User: The target is a PIN domain-containing protein from Pseudomonadota: MKTYGLDTNVVLRLILDDDPAQRRAALIFGAGLGREHSAFLSLISLLELDWALRSQYGFQKADVATAIGKLLHTRGLAVEHHSMVVQALRLVESSNADFADALIACRSLDVGCVSIKTFDKKAAGKIPGMELLA

The starting binder is: GKSEYDLDGKPVREELMEVYEEVKKQGLKPTKKNLVEFSKLYAEENPVFYFMTKKEIENVVDLFLKYLKNQ

Co-folded model of the target and the binder:
């Protein structure tokens, strides 16, 4: 079974219907997941997706979290650091944190950082391990 | 022939056949209504439907039922 990388635009067409031809192609590709092929979705693409959904398509934090949660439960789609992404989504839900900030913190702690320095007072107040750089 | 990437192609038909068999397993008739409803209920087992709208699911179910009639 072959495995393909998905860029952010393919994932956007699974979520949105603003390009009918590309959405149809994305849905057809999705129908083959776990049957004819597999796919990989990187943390880089997830962060770009978060930004695009919020900045370009007006998604709220909870809507982004729902979309990413759907991707995590998609058979045949391997999301990079799956359990870490789940943990980041839990922070979004429990503390109303931005997904990107939550994932940055989870990744930093995973590699052995003692904390994450930030100038963002709101992120520091919401996310365990984030602290203001004074 | 048709491209394997058409919405009424082999991967979509295989997903809908699984839904069809599940409807029958529950003792229900595999009507359009029941196939559409079960597609939504079993989305995590049928990943393509997880991203589809209700209208899109209705359309592929229509195509699937036509395919079965013509076999």
């Amino acid at each position: 079974m072959k495995t393909y990388g998905l860029d952010t635009n393919v994932v956007l067409r699974l979520i949105l219907d603003d390009d009918p031809a590309q959405r149809r192609a994305a849905l057809i590709f999705g129908a083959g997941l776990g049957r004819e092929h597999s796919a990989f979705l990187s943390l880089i693409s997830l962060l770009e997706l978060d930004w695009a959904l919020r900045s370009q398509y007006g998604f709220q934090k909870a809507d982004v979290a729902t979309a990413i949660g759907k991707l995590l439960h998609t058979r045949g789609l391997a999301v990079e650091h799956h359990s870490m992404v789940v943990q980041a989504l839990r922070l979004v839900e429990s503390s109303n944190a931005d997904f990107a900030d939550a994932l940055i913190a989870c990744r930093s702690l995973d590699v052995g950082c003692v904390s994450i320095k930030t100038f963002d007072k709101k992120a520091a107040g919401k996310i365990p391990g984030m602290e203001l750089l004074a | 022939g048709k491209s394997e990437y058409d919405l009424d192609g082999k991967p979509v038909r295989e997903e809908l056949m699984e839904v069809y068999e599940e409807v029958k397993k529950q003792g229900l008739k595999p009507t359009k209504k029941n196939l559409v409803e079960f597609s939504k209920l079993y989305a995590e087992e049928n990943p393509v439907f997880y991203f589809m709208t209700k209208k899109e699911i209705e359309n592929v179910v229509d195509l699937f039922l036509k395919y079965l009639k013509n076999q």

Expert: All structures and binding outcomes here come from computation rather than measurement.

User: Would ordering E44S with N46Q give me a better binder?

Expert: No, an equivalent one is predicted, so the starting design remains the current lead. Binder Ser44 only grazes target His73, as glutamate did. Binder Gln46 brushes target Arg35 and Arg75, where asparagine had no lasting contact.

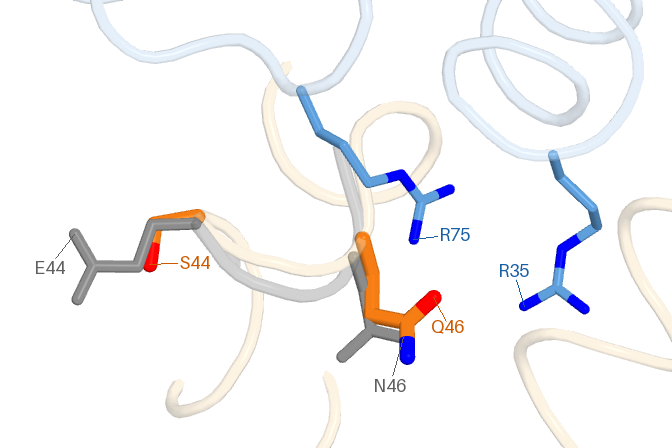
E44S and N46Q near target Arg35 and Arg75, with old side chains gray, new ones orange and target residues blue. These views use one predicted model apiece and draw its polar contacts as dashes; the text counts only contacts that most of the models share.

User: Is the Y50W, M52I variant worse at binding than the current lead?

Expert: Yes, it is predicted to be worse. Binder Tyr50 rests against target Lys70 and His73, and binder Met52 against target Leu27. The variant cannot be placed reliably, and neither change can be singled out.

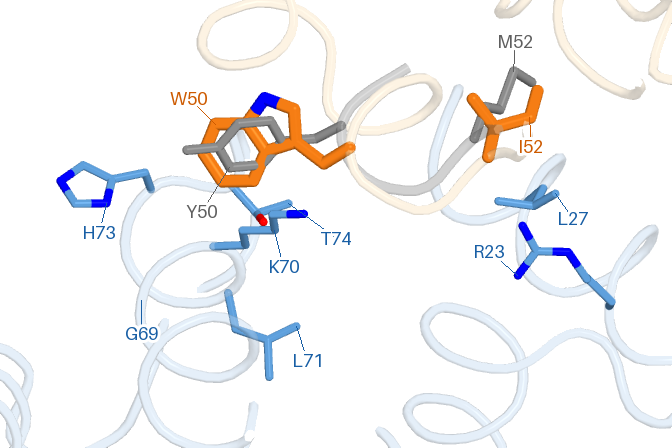
Y50W and M52I with target Leu27, Lys70 and His73.

User: Does E56A leave the target bound more firmly?

Expert: No, less firmly in the predictions. Binder Glu56 forms a salt bridge with target Arg23. Alanine cannot pair with that charge, which probably explains the loss, though the variant's placement is uncertain.

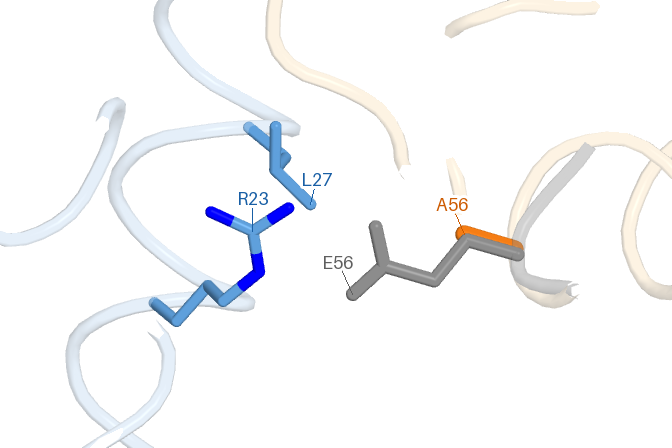
E56A overlaid on the earlier design's pose, with target Arg23 and Leu27.

User: Should E15Y with N46Q be considered a gain-of-binding variant?

Expert: Yes, it gains predicted binding and becomes the current lead. Binder Glu15 bridges to target Arg35 and Arg75, whereas tyrosine just skims Arg35. However, binder Gln46 now lies against target Ala31 and hydrogen-bonds to its backbone, while binder Glu45 gains a salt bridge to target Arg75. N46Q brings no gain alongside E44S, so its new bond may depend on the tyrosine.

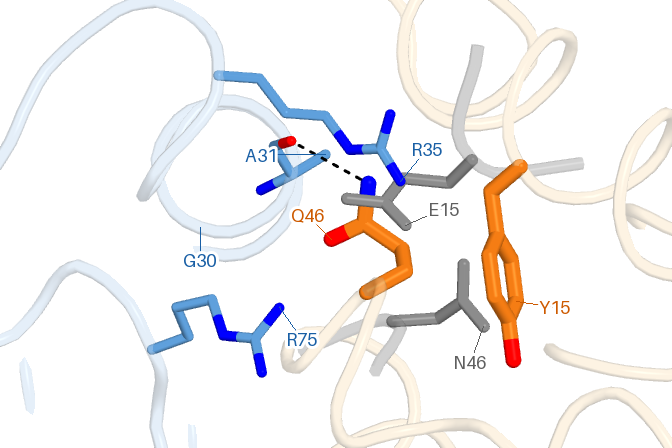
E15Y and N46Q with target Ala31, Arg35 and Arg75.

User: Would E44L with Y50I strengthen the binder's grip?

Expert: No, the modelled grip weakens. Binder Glu44 scarcely reaches target Arg75, while binder Tyr50 leans on target Lys70 and His73. Losing the aromatic ring may matter, but the changes come together and yield no dependable structure.

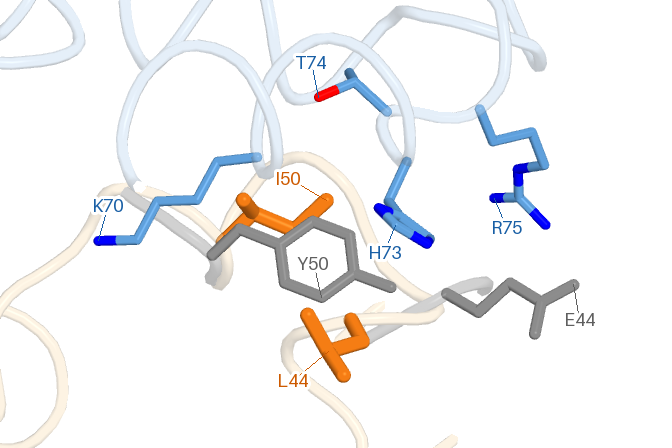
E44L and Y50I with target Lys70, His73 and Arg75.

User: Is F51L expected to increase affinity?

Expert: No, a large decrease is expected. Binder Phe51 nestles among target Leu14, Lys70 and Leu71, and the variant has no convincing bound arrangement. Leucine is also hydrophobic, so the ring's size and flat shape probably matter.

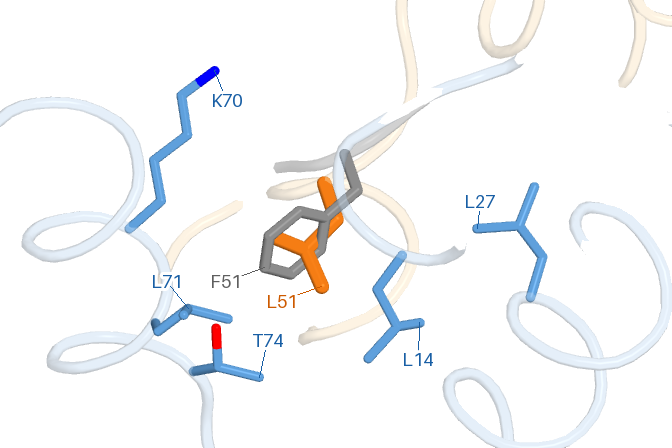
F51L with target Leu14, Lys70 and Leu71.

User: Would ordering V48S with F51T give me a better binder?

Expert: No, a far worse one is predicted, with no reliable placement. Binder Val48 covers target Leu27, Gly30 and Ala31, near the patch that binder Phe51 occupies. Small polar side chains likely suit this greasy surface poorly, though V48S's own share is unknown.

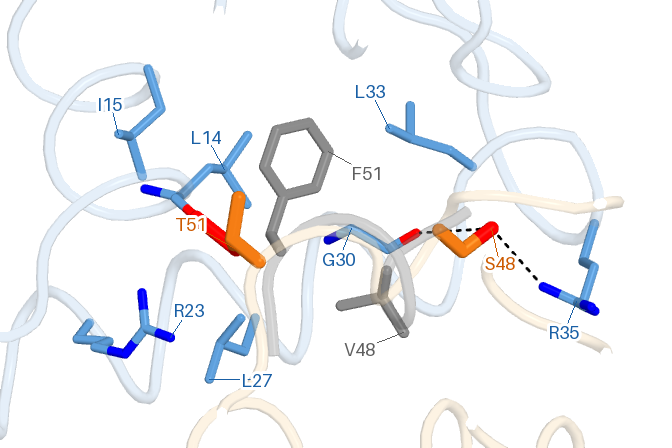
V48S and F51T with target Leu14, Leu27 and Gly30.

User: Is E44S alone worse at binding than the current lead?

Expert: No, they are predicted to be comparable, so the binder keeps Glu44. Either residue only brushes target Arg75, suggesting the negative charge contributes little here.

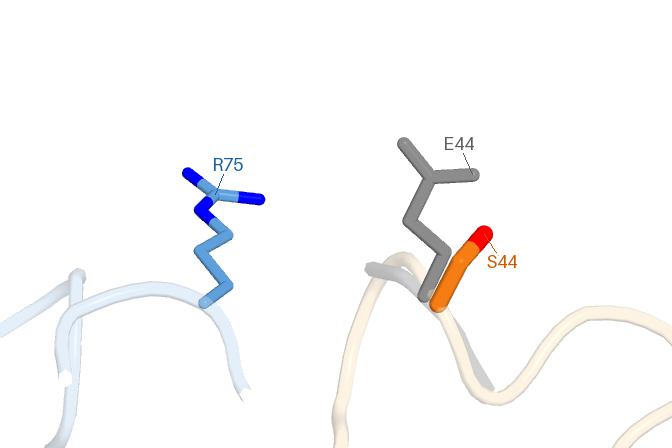
E44S with target Arg75.

User: I'm curious whether M52L leaves the target bound more firmly.

Expert: Yes, more firmly as modelled, and it is carried forward. Both side chains sit against target Leu27. The less flexible leucine may fit there more readily, but the contacts don't explain the gain, and binder Glu18 even loses its salt bridge to target Arg35.

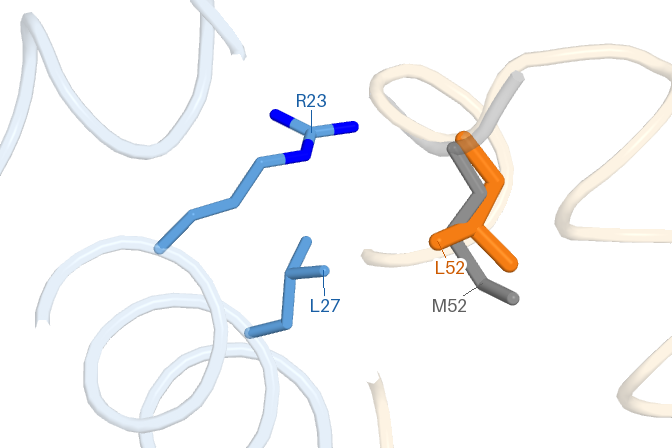
M52L with target Arg23 and Leu27.

User: Does P11S count as a gain-of-binding variant?

Expert: No, it loses predicted binding. Pro11, in the binder's first helix, presses against target Ala31 and Glu36. Serine instead hydrogen-bonds to the backbone of target Ala31, which apparently cannot make up for proline's packing or rigidity.

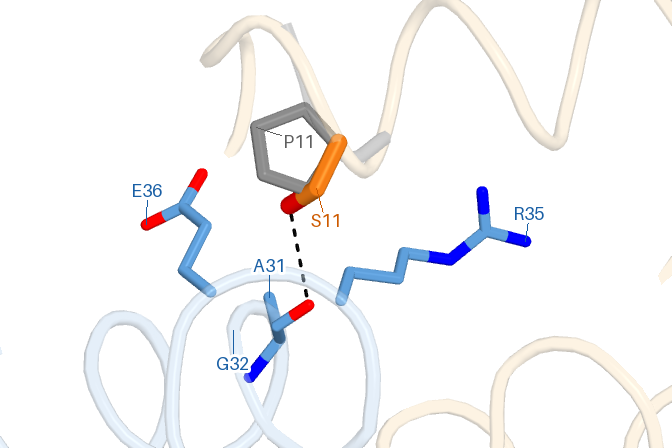
P11S with target Ala31 and Glu36.

User: Would P47I strengthen the grip?

Expert: Yes, computed binding strengthens, making this the current lead. In the binder's third helix, Pro47 touches target Thr74 and Arg75, whereas isoleucine reaches target Gly30, Leu33 and Thr74, plausibly filling a nonpolar hollow. Binder Glu44 also gains packing against target His73 and a backbone-to-backbone hydrogen bond with target Arg75, and binder Glu18 recovers its salt bridge.

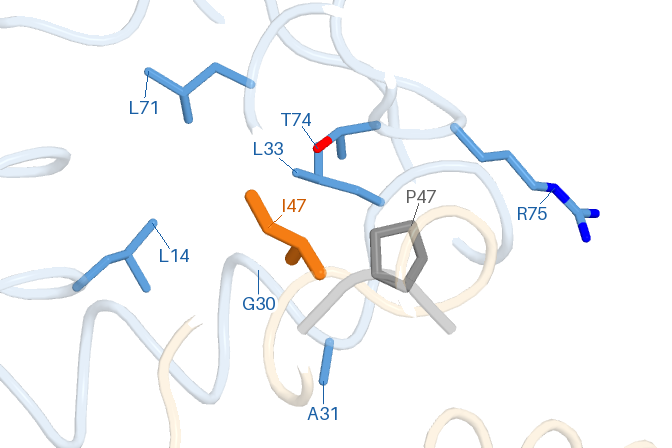
P47I with target Gly30, Leu33, Thr74 and Arg75.

User: Is E44M expected to increase affinity?

Expert: No, a large decrease is expected, and the variant's placement is unresolved. Methionine could in principle keep binder Glu44's backbone bond to target Arg75, so that contact doesn't explain the drop. This site may prefer a polar residue.

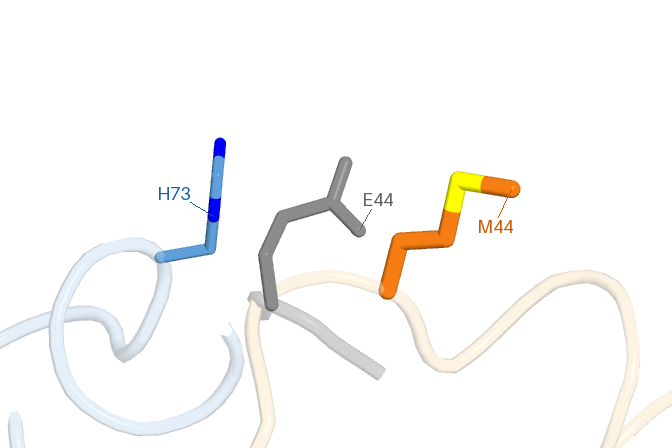
E44M with target His73.

User: Would ordering E18S with Q46H give me a better binder?

Expert: No, a far worse one is predicted. Serine cannot keep binder Glu18's salt bridge to target Arg35, and histidine may not reproduce binder Gln46's hydrogen bond to target Ala31. Either could be responsible, and there is no trustworthy structure to inspect.

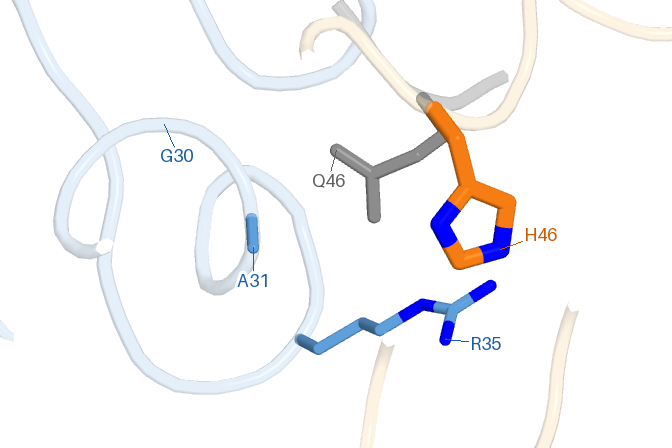
Q46H with target Gly30, Ala31 and Arg35.

User: Is I47M worse at binding than the current lead?

Expert: No, they are comparable in the predictions, so binder Ile47 stays. Methionine keeps the contacts with target Gly30, Leu33 and Thr74 and adds Leu14, while binder Phe51 loses touch with target Leu71. The two effects may cancel.

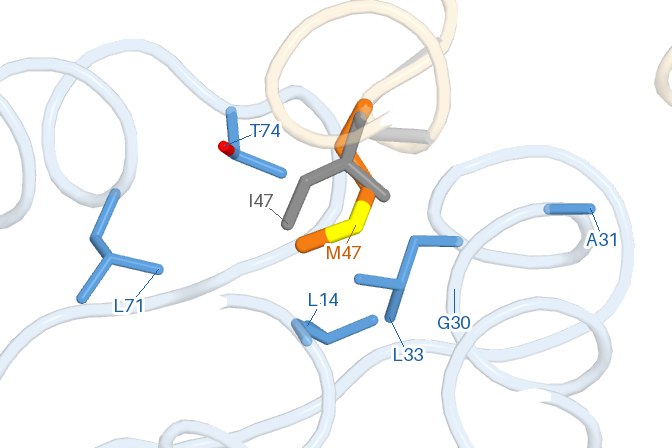
I47M with target Leu14, Gly30, Leu33 and Thr74.

User: Does G9T with E44S leave the target bound more firmly?

Expert: Yes, firmer binding is predicted, and both changes are kept. Binder loop position 9 makes no lasting target contact before or after, and binder Ser44 retains glutamate's contacts with target His73 and Arg75. Elsewhere, binder Tyr5 gains a hydrogen bond to target Asp17, and binder Glu14 loses a salt bridge to target Arg35. E44S alone is neutral, but on an earlier lead, so G9T cannot take sole credit.

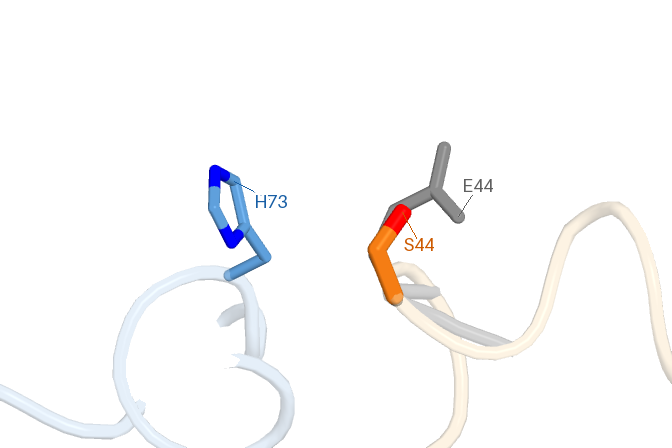
E44S with target His73.

User: Should N59H be considered a gain-of-binding variant?

Expert: Yes, it gains computed binding and becomes the current lead. Neither asparagine nor histidine steadily touches the target from this spot in the binder's fourth helix, and binder Tyr5 loses a hydrogen bond to target Arg23. The contacts leave the gain unexplained.

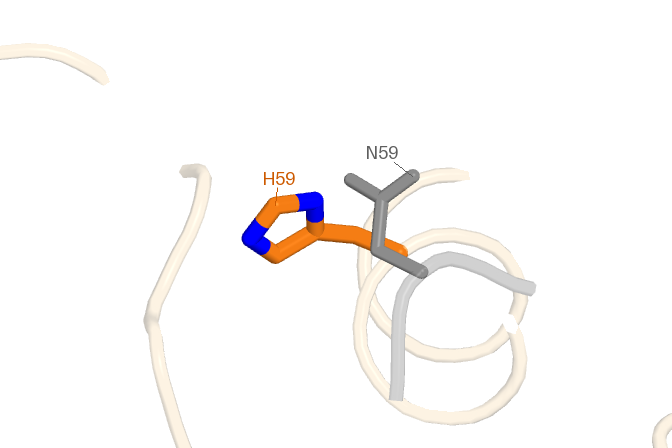
N59H, with no target residue close enough to draw.

User: Would I47L strengthen the grip?

Expert: No, the predicted grip weakens. Leucine keeps target Gly30 and Thr74 but trades Leu33 for Leu14. Isoleucine and methionine both reach target Leu33, while proline and leucine do not, suggesting that this contact matters.

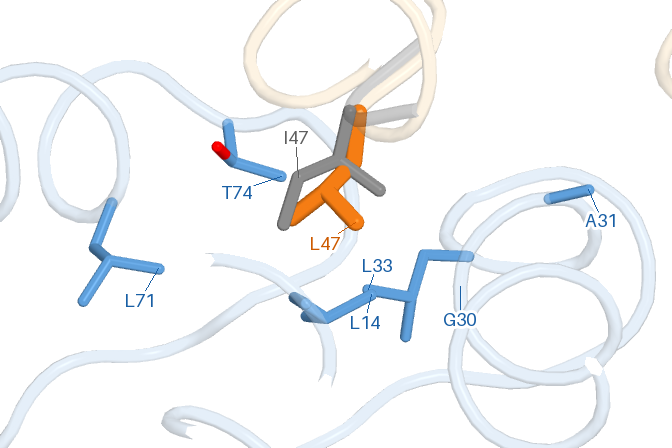
I47L with target Leu14, Gly30, Leu33 and Thr74.

User: Which design comes out best overall?

Expert: The one carrying G9T, E15Y, E44S, N46Q, P47I, M52L and N59H, which is predicted to bind far better than the start, with a confidently modelled interface: GKSEYDLDTKPVREYLMEVYEEVKKQGLKPTKKNLVEFSKLYASEQIVFYFLTKKEIEHVVDLFLKYLKNQ

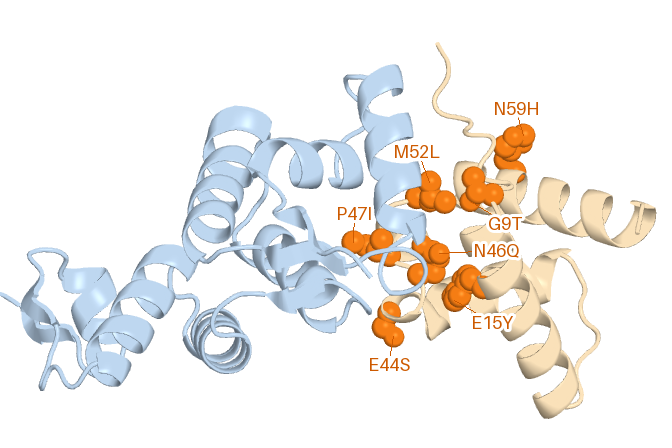
The final complex, with the target pale blue, the binder pale orange and side chains that differ from the start as orange spheres.

User: What does this target want from a binder?

Expert: The predictions favor a closely fitted hydrophobic core. That means an aromatic ring at binder position 51 against target Leu14, Ile15, Lys70 and Leu71, and isoleucine or methionine at binder position 47 reaching target Leu33. Binder Val48 and Leu52 cover target Leu27, while binder Tyr50 lies along target Lys70 and binder Pro11 rests on target Ala31.

Around that core, they favor acidic binder residues facing the target's arginines: Glu56 with Arg23, and probably Glu18 with Arg35 and Glu45 with Arg75. Binder Gln46 and a polar residue at 44 bond to the target's backbone.

They disfavor shrinking binder Phe51, removing the charge at 56, or placing serine at 11, methionine at 44 or leucine at 47. Replacing binder Glu18, Gln46, Val48 or Tyr50 also looks risky, though that evidence comes only from paired changes.